# Reading a nanobody interface on a four helix bundle

The target is a four helix bundle protein from an unclassified Microcoleus, possibly one domain of a larger protein. The binder is a nanobody, numbered sequentially along its chain rather than by an antibody convention.

Target sequence: MSHREQYIWQRGIYLCQLCYELTKSFHPSELYGITSQIRCASVSIPANIAEGYGRVTRQEYIRYLRIALGSLRELDTHLVISEKVGFAAL

Starting design: QVQLQESGGGLVQAGGSLRLSCAASGSSLSNYATGWYRQAPGKLRELVAAIFRSGNTSYADSVKGRFTISRDNAKNTVYLQMNSLKAEDTAVYYCNAARLGSYLLYDYWGQGTQVTVSS

Predicted complex (target, then binder):
Amino acid sequence: MSHREQYIWQRGIYLCQLCYELTKSFHPSELYGITSQIRCASVSIPANIAEGYGRVTRQEYIRYLRIALGSLRELDTHLVISEKVGFAAL
Amino acid sequence: QVQLQESGGGLVQAGGSLRLSCAASGSSLSNYATGWYRQAPGKLRELVAAIFRSGNTSYADSVKGRFTISRDNAKNTVYLQMNSLKAEDTAVYYCNAARLGSYLLYDYWGQGTQVTVSS
């Protein structure tokens, strides 16, 4: 097991925890709106890192890391939107 | 930006206790989630405990029930109370402060403090 792979997974989990902490203060009307979007994107990151870690080939591993990166970019966009519309102070 | 200074490490017998401190300057820790990581020789750095802005806490399974993280906002300091220490707890312990931002995760690290548990 790669040292870096364990660390990036751990950092992904921590990122999820921060996102859940942020969004628990959002208005309940956003539970199925931006709150759900942020949480879903955030959990996808470590989930895809873990999925890639379990793959046999390097190409499959890289494919899952690219999926995780896509979720990271989506999450970043949601956080920016949350700040601009006044839901979050970042 | 925030600067972090750990203290309280040392040599301790198995079953003993230590309290680590992480003093912050430059910014209030109330703006950050704060955590303790540790790294033993030849091992990966791992998250041991975190305290979030809300006051909620999270612990690694290996330390649950033995370690307690707490924060004193007036002293701008985070503590890790380590009880029932085991040889496997031997590591350099690092303080981390993190927050979400437009580049997702901003974080800052202390220099580390050595904890050595002897039997």

The nanobody lies against a largely helical surface, using both framework and loops. Framework Y37 hydrogen bonds to target R11, while L44 and L47 rest on target H3, Q6 and Y14. In CDR2, F52 covers target Y14, Q17, L18 and E21, S54 and N56 hydrogen bond to E21, and S58 does so to Q17. In CDR3, L100 sits on target L18, C19 and L22, L104 lies against L72, L75 and D76, and D107 forms a salt bridge with R11.

All structures and outcomes here are predictions from a structural model, plausible but untested by experiment. Each step mutates the working design, the best so far, and is compared with it.

## Step 1: T34I + Y106D

With T34I + Y106D, predicted affinity is essentially unchanged. CDR1 residue 34 only grazes target Y14 as either threonine or isoleucine, and CDR3 residue 106 has no lasting target contact in either form. Elsewhere, binder A33 and Y37 gain contacts with target Y14 and Y7, while L47, N56 and S58 lose theirs with Y14, E21 and Q17. These shifts may cancel out. Neither mutation is kept.

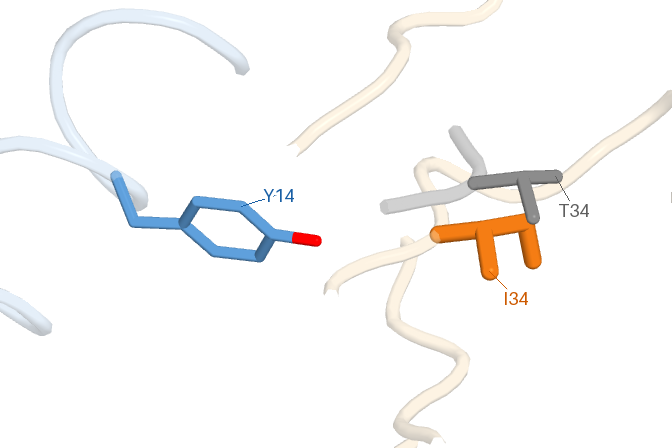
T34I beside target Y14, with the old side chain in gray, the new one in orange and the target in blue. In every panel, a dashed line is a polar contact in that particular model; some don't hold up in repeat predictions, and the text doesn't count them.

## Step 2: L100I + S102H

L100I + S102H leaves predicted binding about where it was. In CDR3, isoleucine keeps the leucine's contacts with target L18, C19 and L22 and also reaches L79 and L90. H102 hydrogen bonds to target E83, whereas the serine only brushed D76. The nonpolar patch seems to accept either isomer, but the added contacts bring no clear benefit, and the starting design stays.

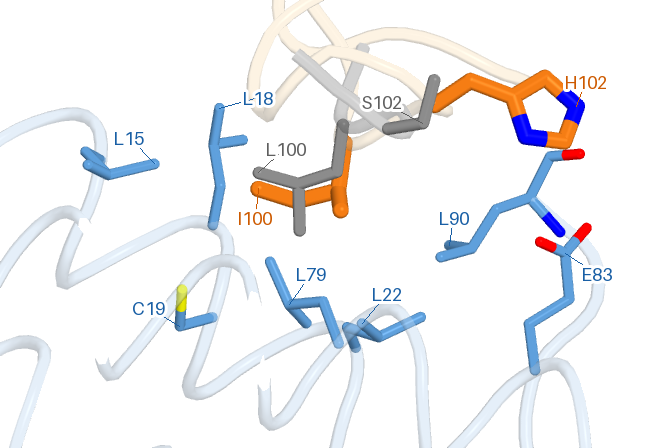
L100I + S102H with target L18, C19, L22, L79, E83 and L90.

## Step 3: A98P + D107E

Predicted affinity falls with A98P + D107E. In CDR3, proline presses on target Y14 and L18, where alanine scarcely reached Y14, and E107 preserves the salt bridge to target R11. Binder R99 also gains a contact with target L90. These contacts do not explain the decline, though proline may constrain the loop awkwardly. The pair is dropped.

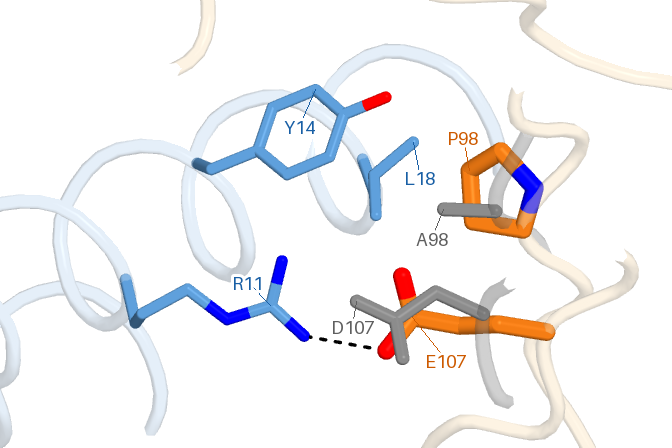
A98P + D107E with target R11, Y14 and L18.

## Step 4: S102R + Y106D

S102R + Y106D makes predicted binding stronger. Where serine hardly met target D76, the long, positive arginine forms a salt bridge with target E83. D106 still has no stable contact.

As in step 1, binder A33 gains packing and a backbone hydrogen bond with target Y14, and Y37 meets Y7, hinting that the shared Y106D shifts the pose. Binder L47 leaves Y14, and F52 and N56 lose E21. The salt bridge may be what tips the balance, but it is not tested alone. Both mutations enter the working design.

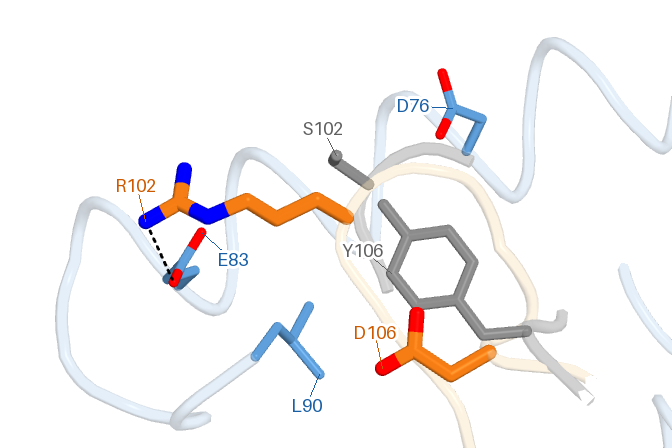
S102R + Y106D with target D76, E83 and L90.

## Step 5: A50P + D107P

A50P + D107P is computed to be strongly unfavorable, and the model finds no reliable binding pose. Beforehand, A50 in CDR2 lightly touches target Y14, and D107 pairs with target R11. Proline cannot supply that negative charge, and at either site it removes a backbone hydrogen bond donor and may distort the fold. Neither is retained.

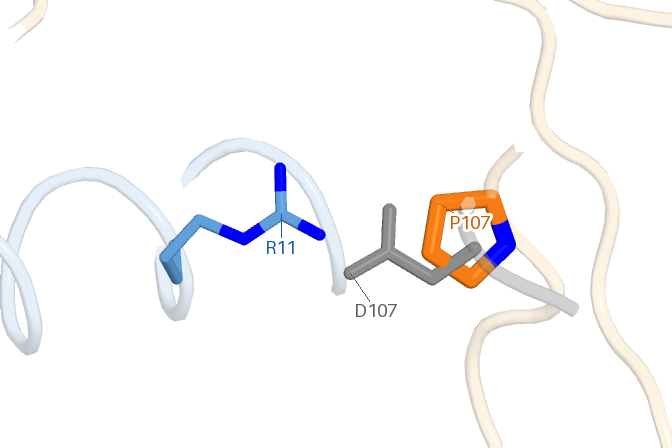
D107P beside target R11.

## Step 6: F52L + D107E

Predicted affinity rises with F52L + D107E. The CDR2 phenylalanine spanned target Y14, Q17 and L18, whereas the smaller leucine rests on Q17 alone. E107 holds the salt bridge to target R11, and framework D61 gains one with target R4. Binder A33 and N96 lose hydrogen bonds to Y14 and R11, respectively.

A smaller residue 52 or a longer acid at 107 may let the nanobody settle differently. Both are carried forward, so D107E has now appeared in a losing pair and a winning one.

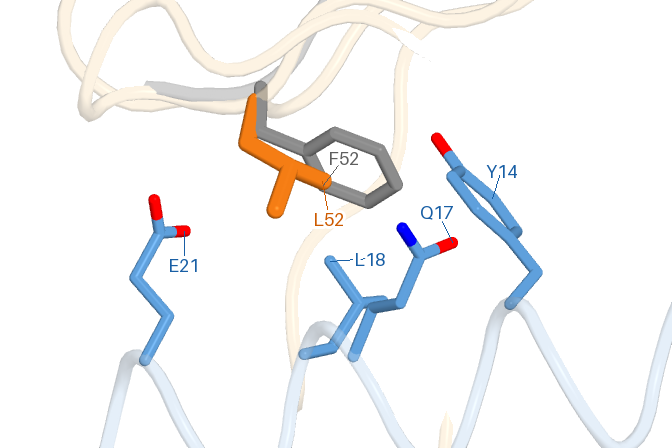
F52L with target Y14, Q17, L18 and E21.

## Step 7: T34K + L104W

With T34K + L104W, predicted binding is weaker. Residue 34 remains marginal to target Y14. Tryptophan at 104 keeps target L72 but trades L75 and D76 for R11 and L15, suggesting that the large ring does not fit the leucine's place. Binder R102 gains contacts with target V80 and D76, including a salt bridge to the latter, but the A33 contact with Y14, the L52 contact with Q17 and the D61 bridge to R4 disappear. The working design is unchanged.

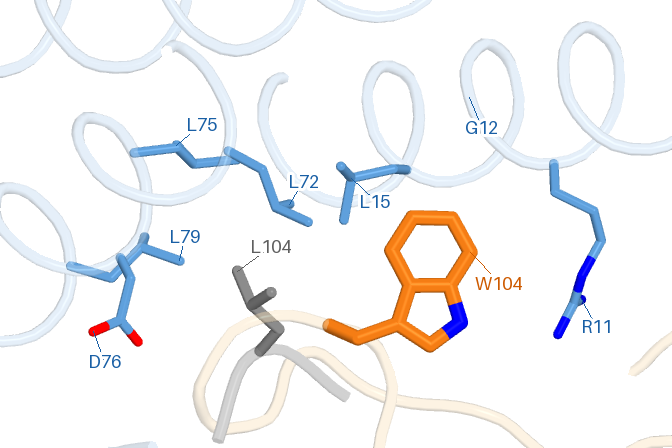
L104W with target R11, L15, L72, L75, D76 and L79.

## Step 8: L52F + L104F

Predicted affinity decreases with L52F + L104F. The restored F52 again covers target Y14, Q17 and L18, and binder A33 regains its backbone hydrogen bond to Y14. F104 keeps all the leucine's partners and adds target L15 and L79. The contacts alone give no reason for the loss, a reminder that touching more residues need not mean fitting better. Both leucines stay.

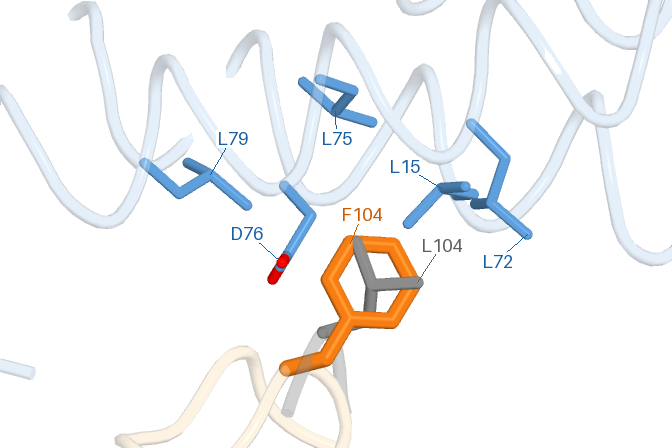
L104F with target L15, L72, L75, D76 and L79.

## Step 9: A33Q + L105M

A33Q + L105M is computed to be favorable. In CDR1, alanine simply lay against target Y14. Glutamine reaches L18 as well and hydrogen bonds to the Y14 backbone. In CDR3, the flexible methionine meets target L18, where leucine met L15.

Binder G35 gains a backbone hydrogen bond to Y14 and L47 settles on target Q10 and Y14, although R53 loses its backbone bond to E21. The pair appears to enclose Y14 and L18 more snugly, and both join the working design.

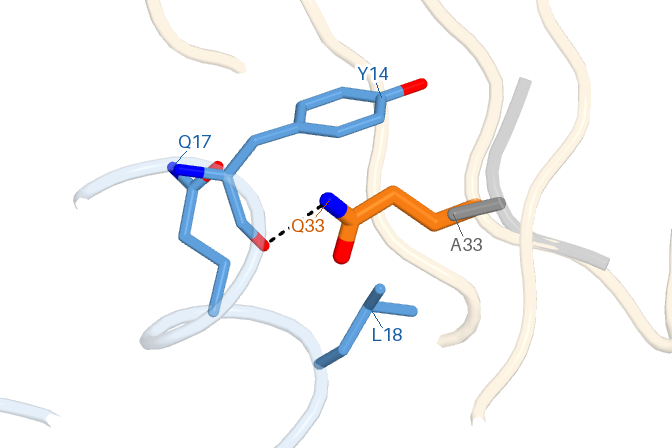
A33Q with target Y14, Q17 and L18.

## Step 10: Q33A + L52F

Q33A + L52F lowers predicted affinity. Alanine gives up the glutamine's hydrogen bond and its contact with target L18, while residue 52 moves from target Q17 and E21 to Y14, Q17 and L18. Binder R53 recovers its bond to E21 and A98 meets Y14, but G35 and L47 lose Y14 and S58 loses Q17. Both returns to F52 have now fared worse, which supports leucine, although each came with another mutation. Q33 and L52 remain.

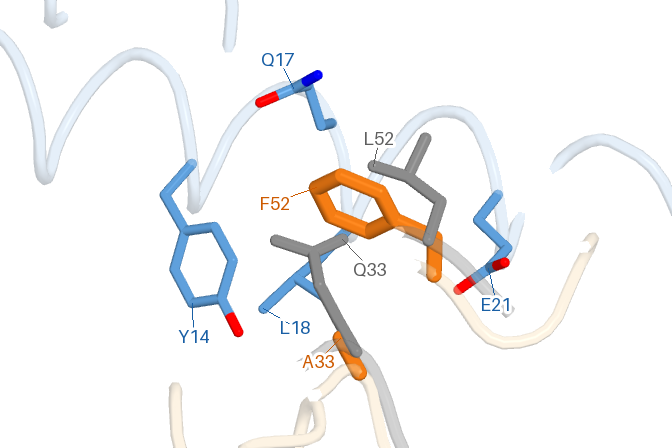
Q33A + L52F with target Y14, Q17, L18 and E21.

## Step 11: N96P + M105K

Predicted binding is much weaker with N96P + M105K, and no trustworthy pose emerges. In the working design, N96 at the base of CDR3 both hydrogen bonds to and lies against target Y14, and M105 contacts target L18. Proline cannot donate such a bond, and lysine would bring a charge to a nonpolar surface. Either could be responsible, and both are discarded.

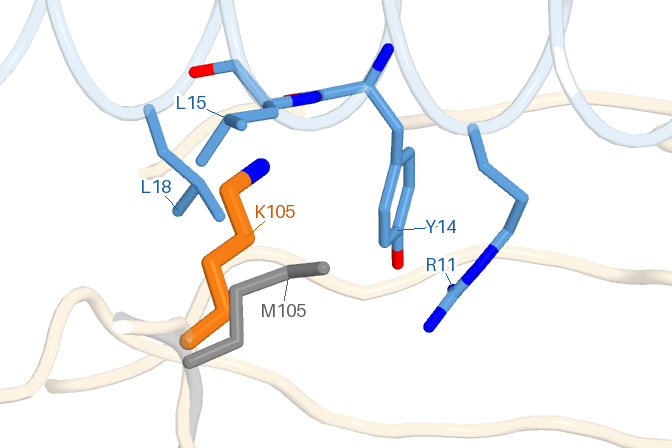
M105K laid onto the earlier design's pose, with target R11, Y14, L15 and L18.

## Step 12: L100Y + E107Y

L100Y + E107Y sharply reduces predicted affinity, leaving the pose uncertain. L100 normally nestles among target L18, C19, L22 and L79, where a tyrosine may be too bulky. Tyrosine at 107 also removes the negative partner of target R11. The working design keeps its leucine and glutamate.

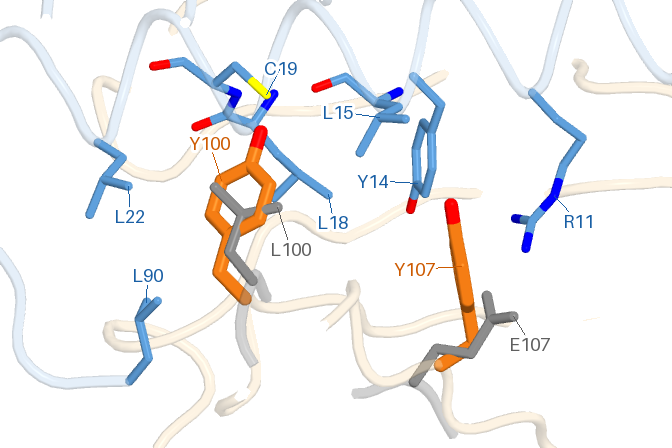
L100Y + E107Y laid onto the earlier design's pose, with target R11, Y14, L18, C19 and L22.

## Step 13: Q33W + A98Y

For Q33W + A98Y, predicted affinity drops steeply, and the model cannot place the binder with confidence. Q33 fits against target Y14 and L18, and A98 lies just within reach of the same residues. Two large rings probably overcrowd this space, and the glutamine's hydrogen bond is forfeited too. Neither mutation is adopted.

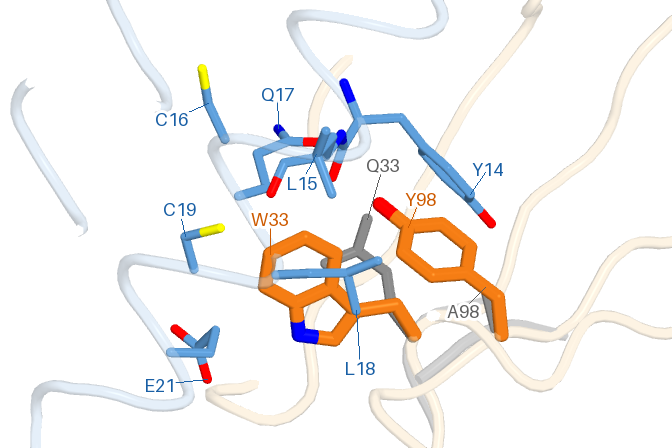
Q33W + A98Y laid onto the earlier design's pose, with target Y14, Q17 and L18.

## Step 14: G101T + R102H

G101T + R102H is computed to be highly unfavorable, with no dependable pose. In the working design, G101 only skims target L90, and R102 by now only skims D76, so lost contacts explain little. Histidine at 102 was tolerated in step 2, in a different background. Suspicion therefore leans toward G101T, since glycine allows backbone angles that threonine resists. The pair is set aside.

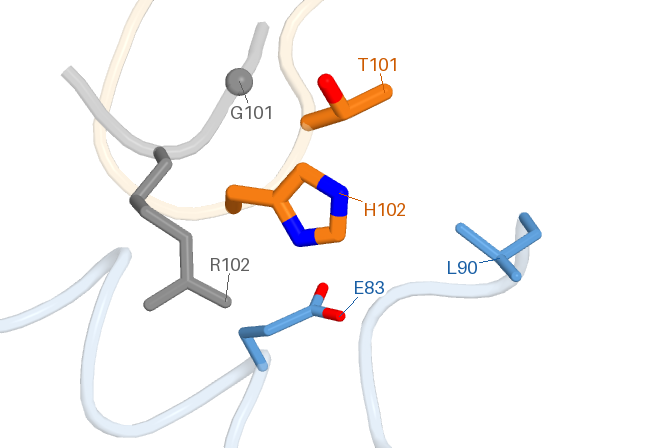
G101T + R102H with target E83 and L90.

## Step 15: S58Y + R102E

Predicted binding becomes far weaker with S58Y + R102E. The CDR2 serine's hydrogen bond to target Q17 gives way to a glancing tyrosine contact, and E102 makes no sustained contact at all. Binder Q33 gains hydrogen bonds to target Y14 and Q17, without rescuing the design. Glutamate at 102 may be repelled by target D76 and E83, though its effect cannot be separated from that of S58Y. S58 and R102 stay.

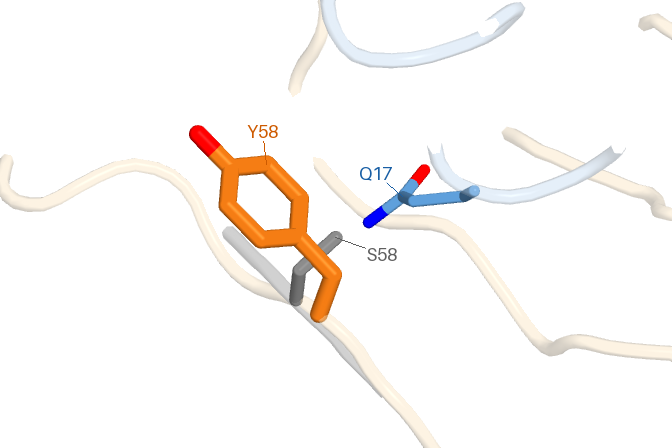
S58Y beside target Q17.

## Step 16: L100N + L104Y

With L100N + L104Y, predicted affinity falls a long way and the binding pose is unresolved. Asparagine would put a polar amide where leucine covers target L18, C19, L22 and L79. Tyrosine would put a ring and hydroxyl where the other leucine meets target L72, L75 and D76. Both nonpolar anchors of CDR3 are probably disturbed, and the pair is rejected.

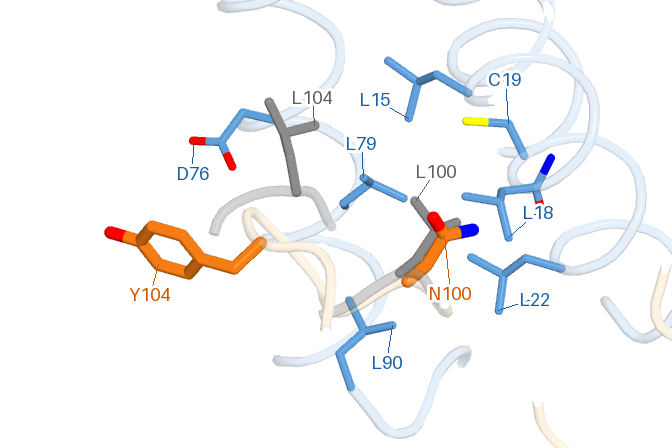
L100N + L104Y laid onto the earlier design's pose, with target L18, C19, L22, D76 and L79.

## Step 17: N96A + L100Y

N96A + L100Y greatly weakens predicted binding, and the model settles on no credible pose. Alanine cannot make the asparagine's side-chain hydrogen bond to target Y14, and tyrosine again risks crowding the patch around target L18 and L22. Both pairs containing L100Y fare badly, but neither isolates it. The working design stands.

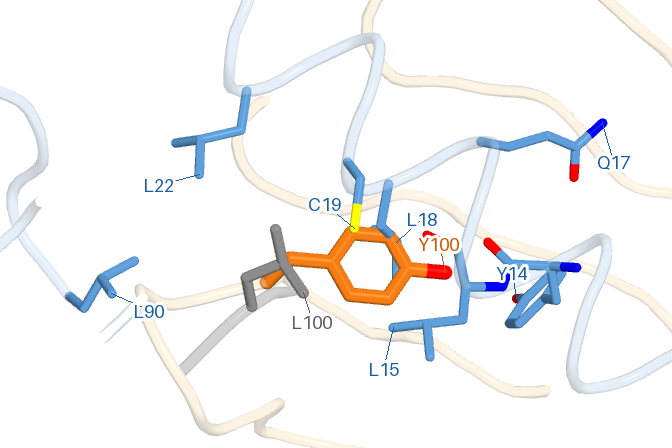
L100Y laid onto the earlier design's pose, with target Y14, L18, C19, L22 and L90.

## Step 18: N96D + G101L

Predicted affinity decreases markedly with N96D + G101L, again without a reliable pose. Aspartate matches asparagine in size, but it adds a charge beside target Y14 and lacks the amide's hydrogen bond donor. Leucine replaces the glycine at the edge of target L90 and may hinder the loop's turn. Neither is carried forward.

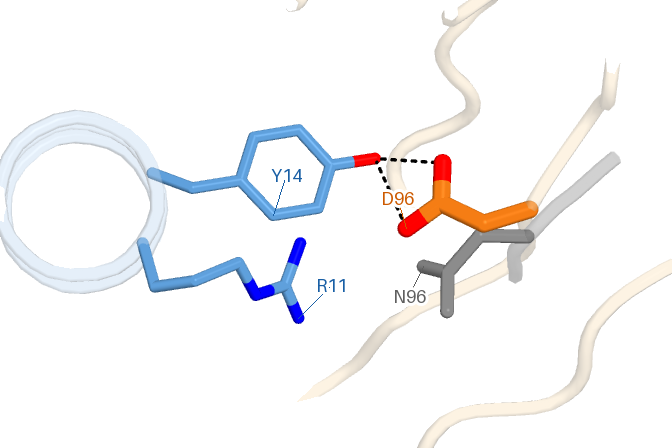
N96D with target R11 and Y14.

## The final design

The best design is the one from step 9, carrying A33Q + F52L + S102R + L105M + Y106D + D107E. Its predicted binding is much stronger than that of the starting design, and its interface is modelled with confidence.

Final sequence: QVQLQESGGGLVQAGGSLRLSCAASGSSLSNYQTGWYRQAPGKLRELVAAILRSGNTSYADSVKGRFTISRDNAKNTVYLQMNSLKAEDTAVYYCNAARLGRYLMDEYWGQGTQVTVSS

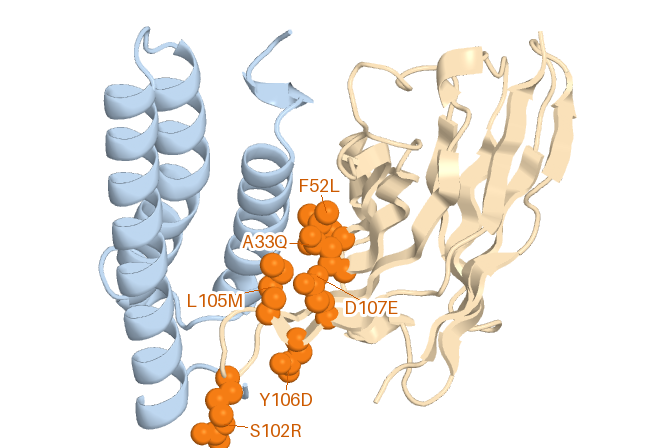
The final complex, with the target in pale blue, the binder in pale orange and side chains that differ from the start as orange spheres.

## What this target wants from a binder

The predictions favor a close fit around target Y14 and L18. Binder Q33, N96 and the G35 backbone supply hydrogen bonds to Y14, L47 and A50 lie against it, and Q33 and M105 cover L18. In CDR3, they favor medium-sized aliphatic anchors: leucine, or perhaps isoleucine, at 100 for target L18, C19, L22 and L79, and leucine at 104 for L72, L75 and D76.

Around this core, the favored design pairs acids at 107 and 61 with target R11 and R4, with framework Y37 bonding to R11 and joining R45 on target Y7. Small hydroxyl side chains at 54 and 58 bond to target E21 and Q17, with leucine at 52 alongside. Arginine suits position 102 near the target's acidic residues, although its salt bridge does not persist.

Because every mutation was tested in a pair, the cautions are inferences. The predictions disfavor aromatic rings at 33, 52, 58, 98, 100 and 104, new prolines, polar or charged replacements at 100 and 105, an acid at 102, and the loss of N96, G101 or the negative charge at 107.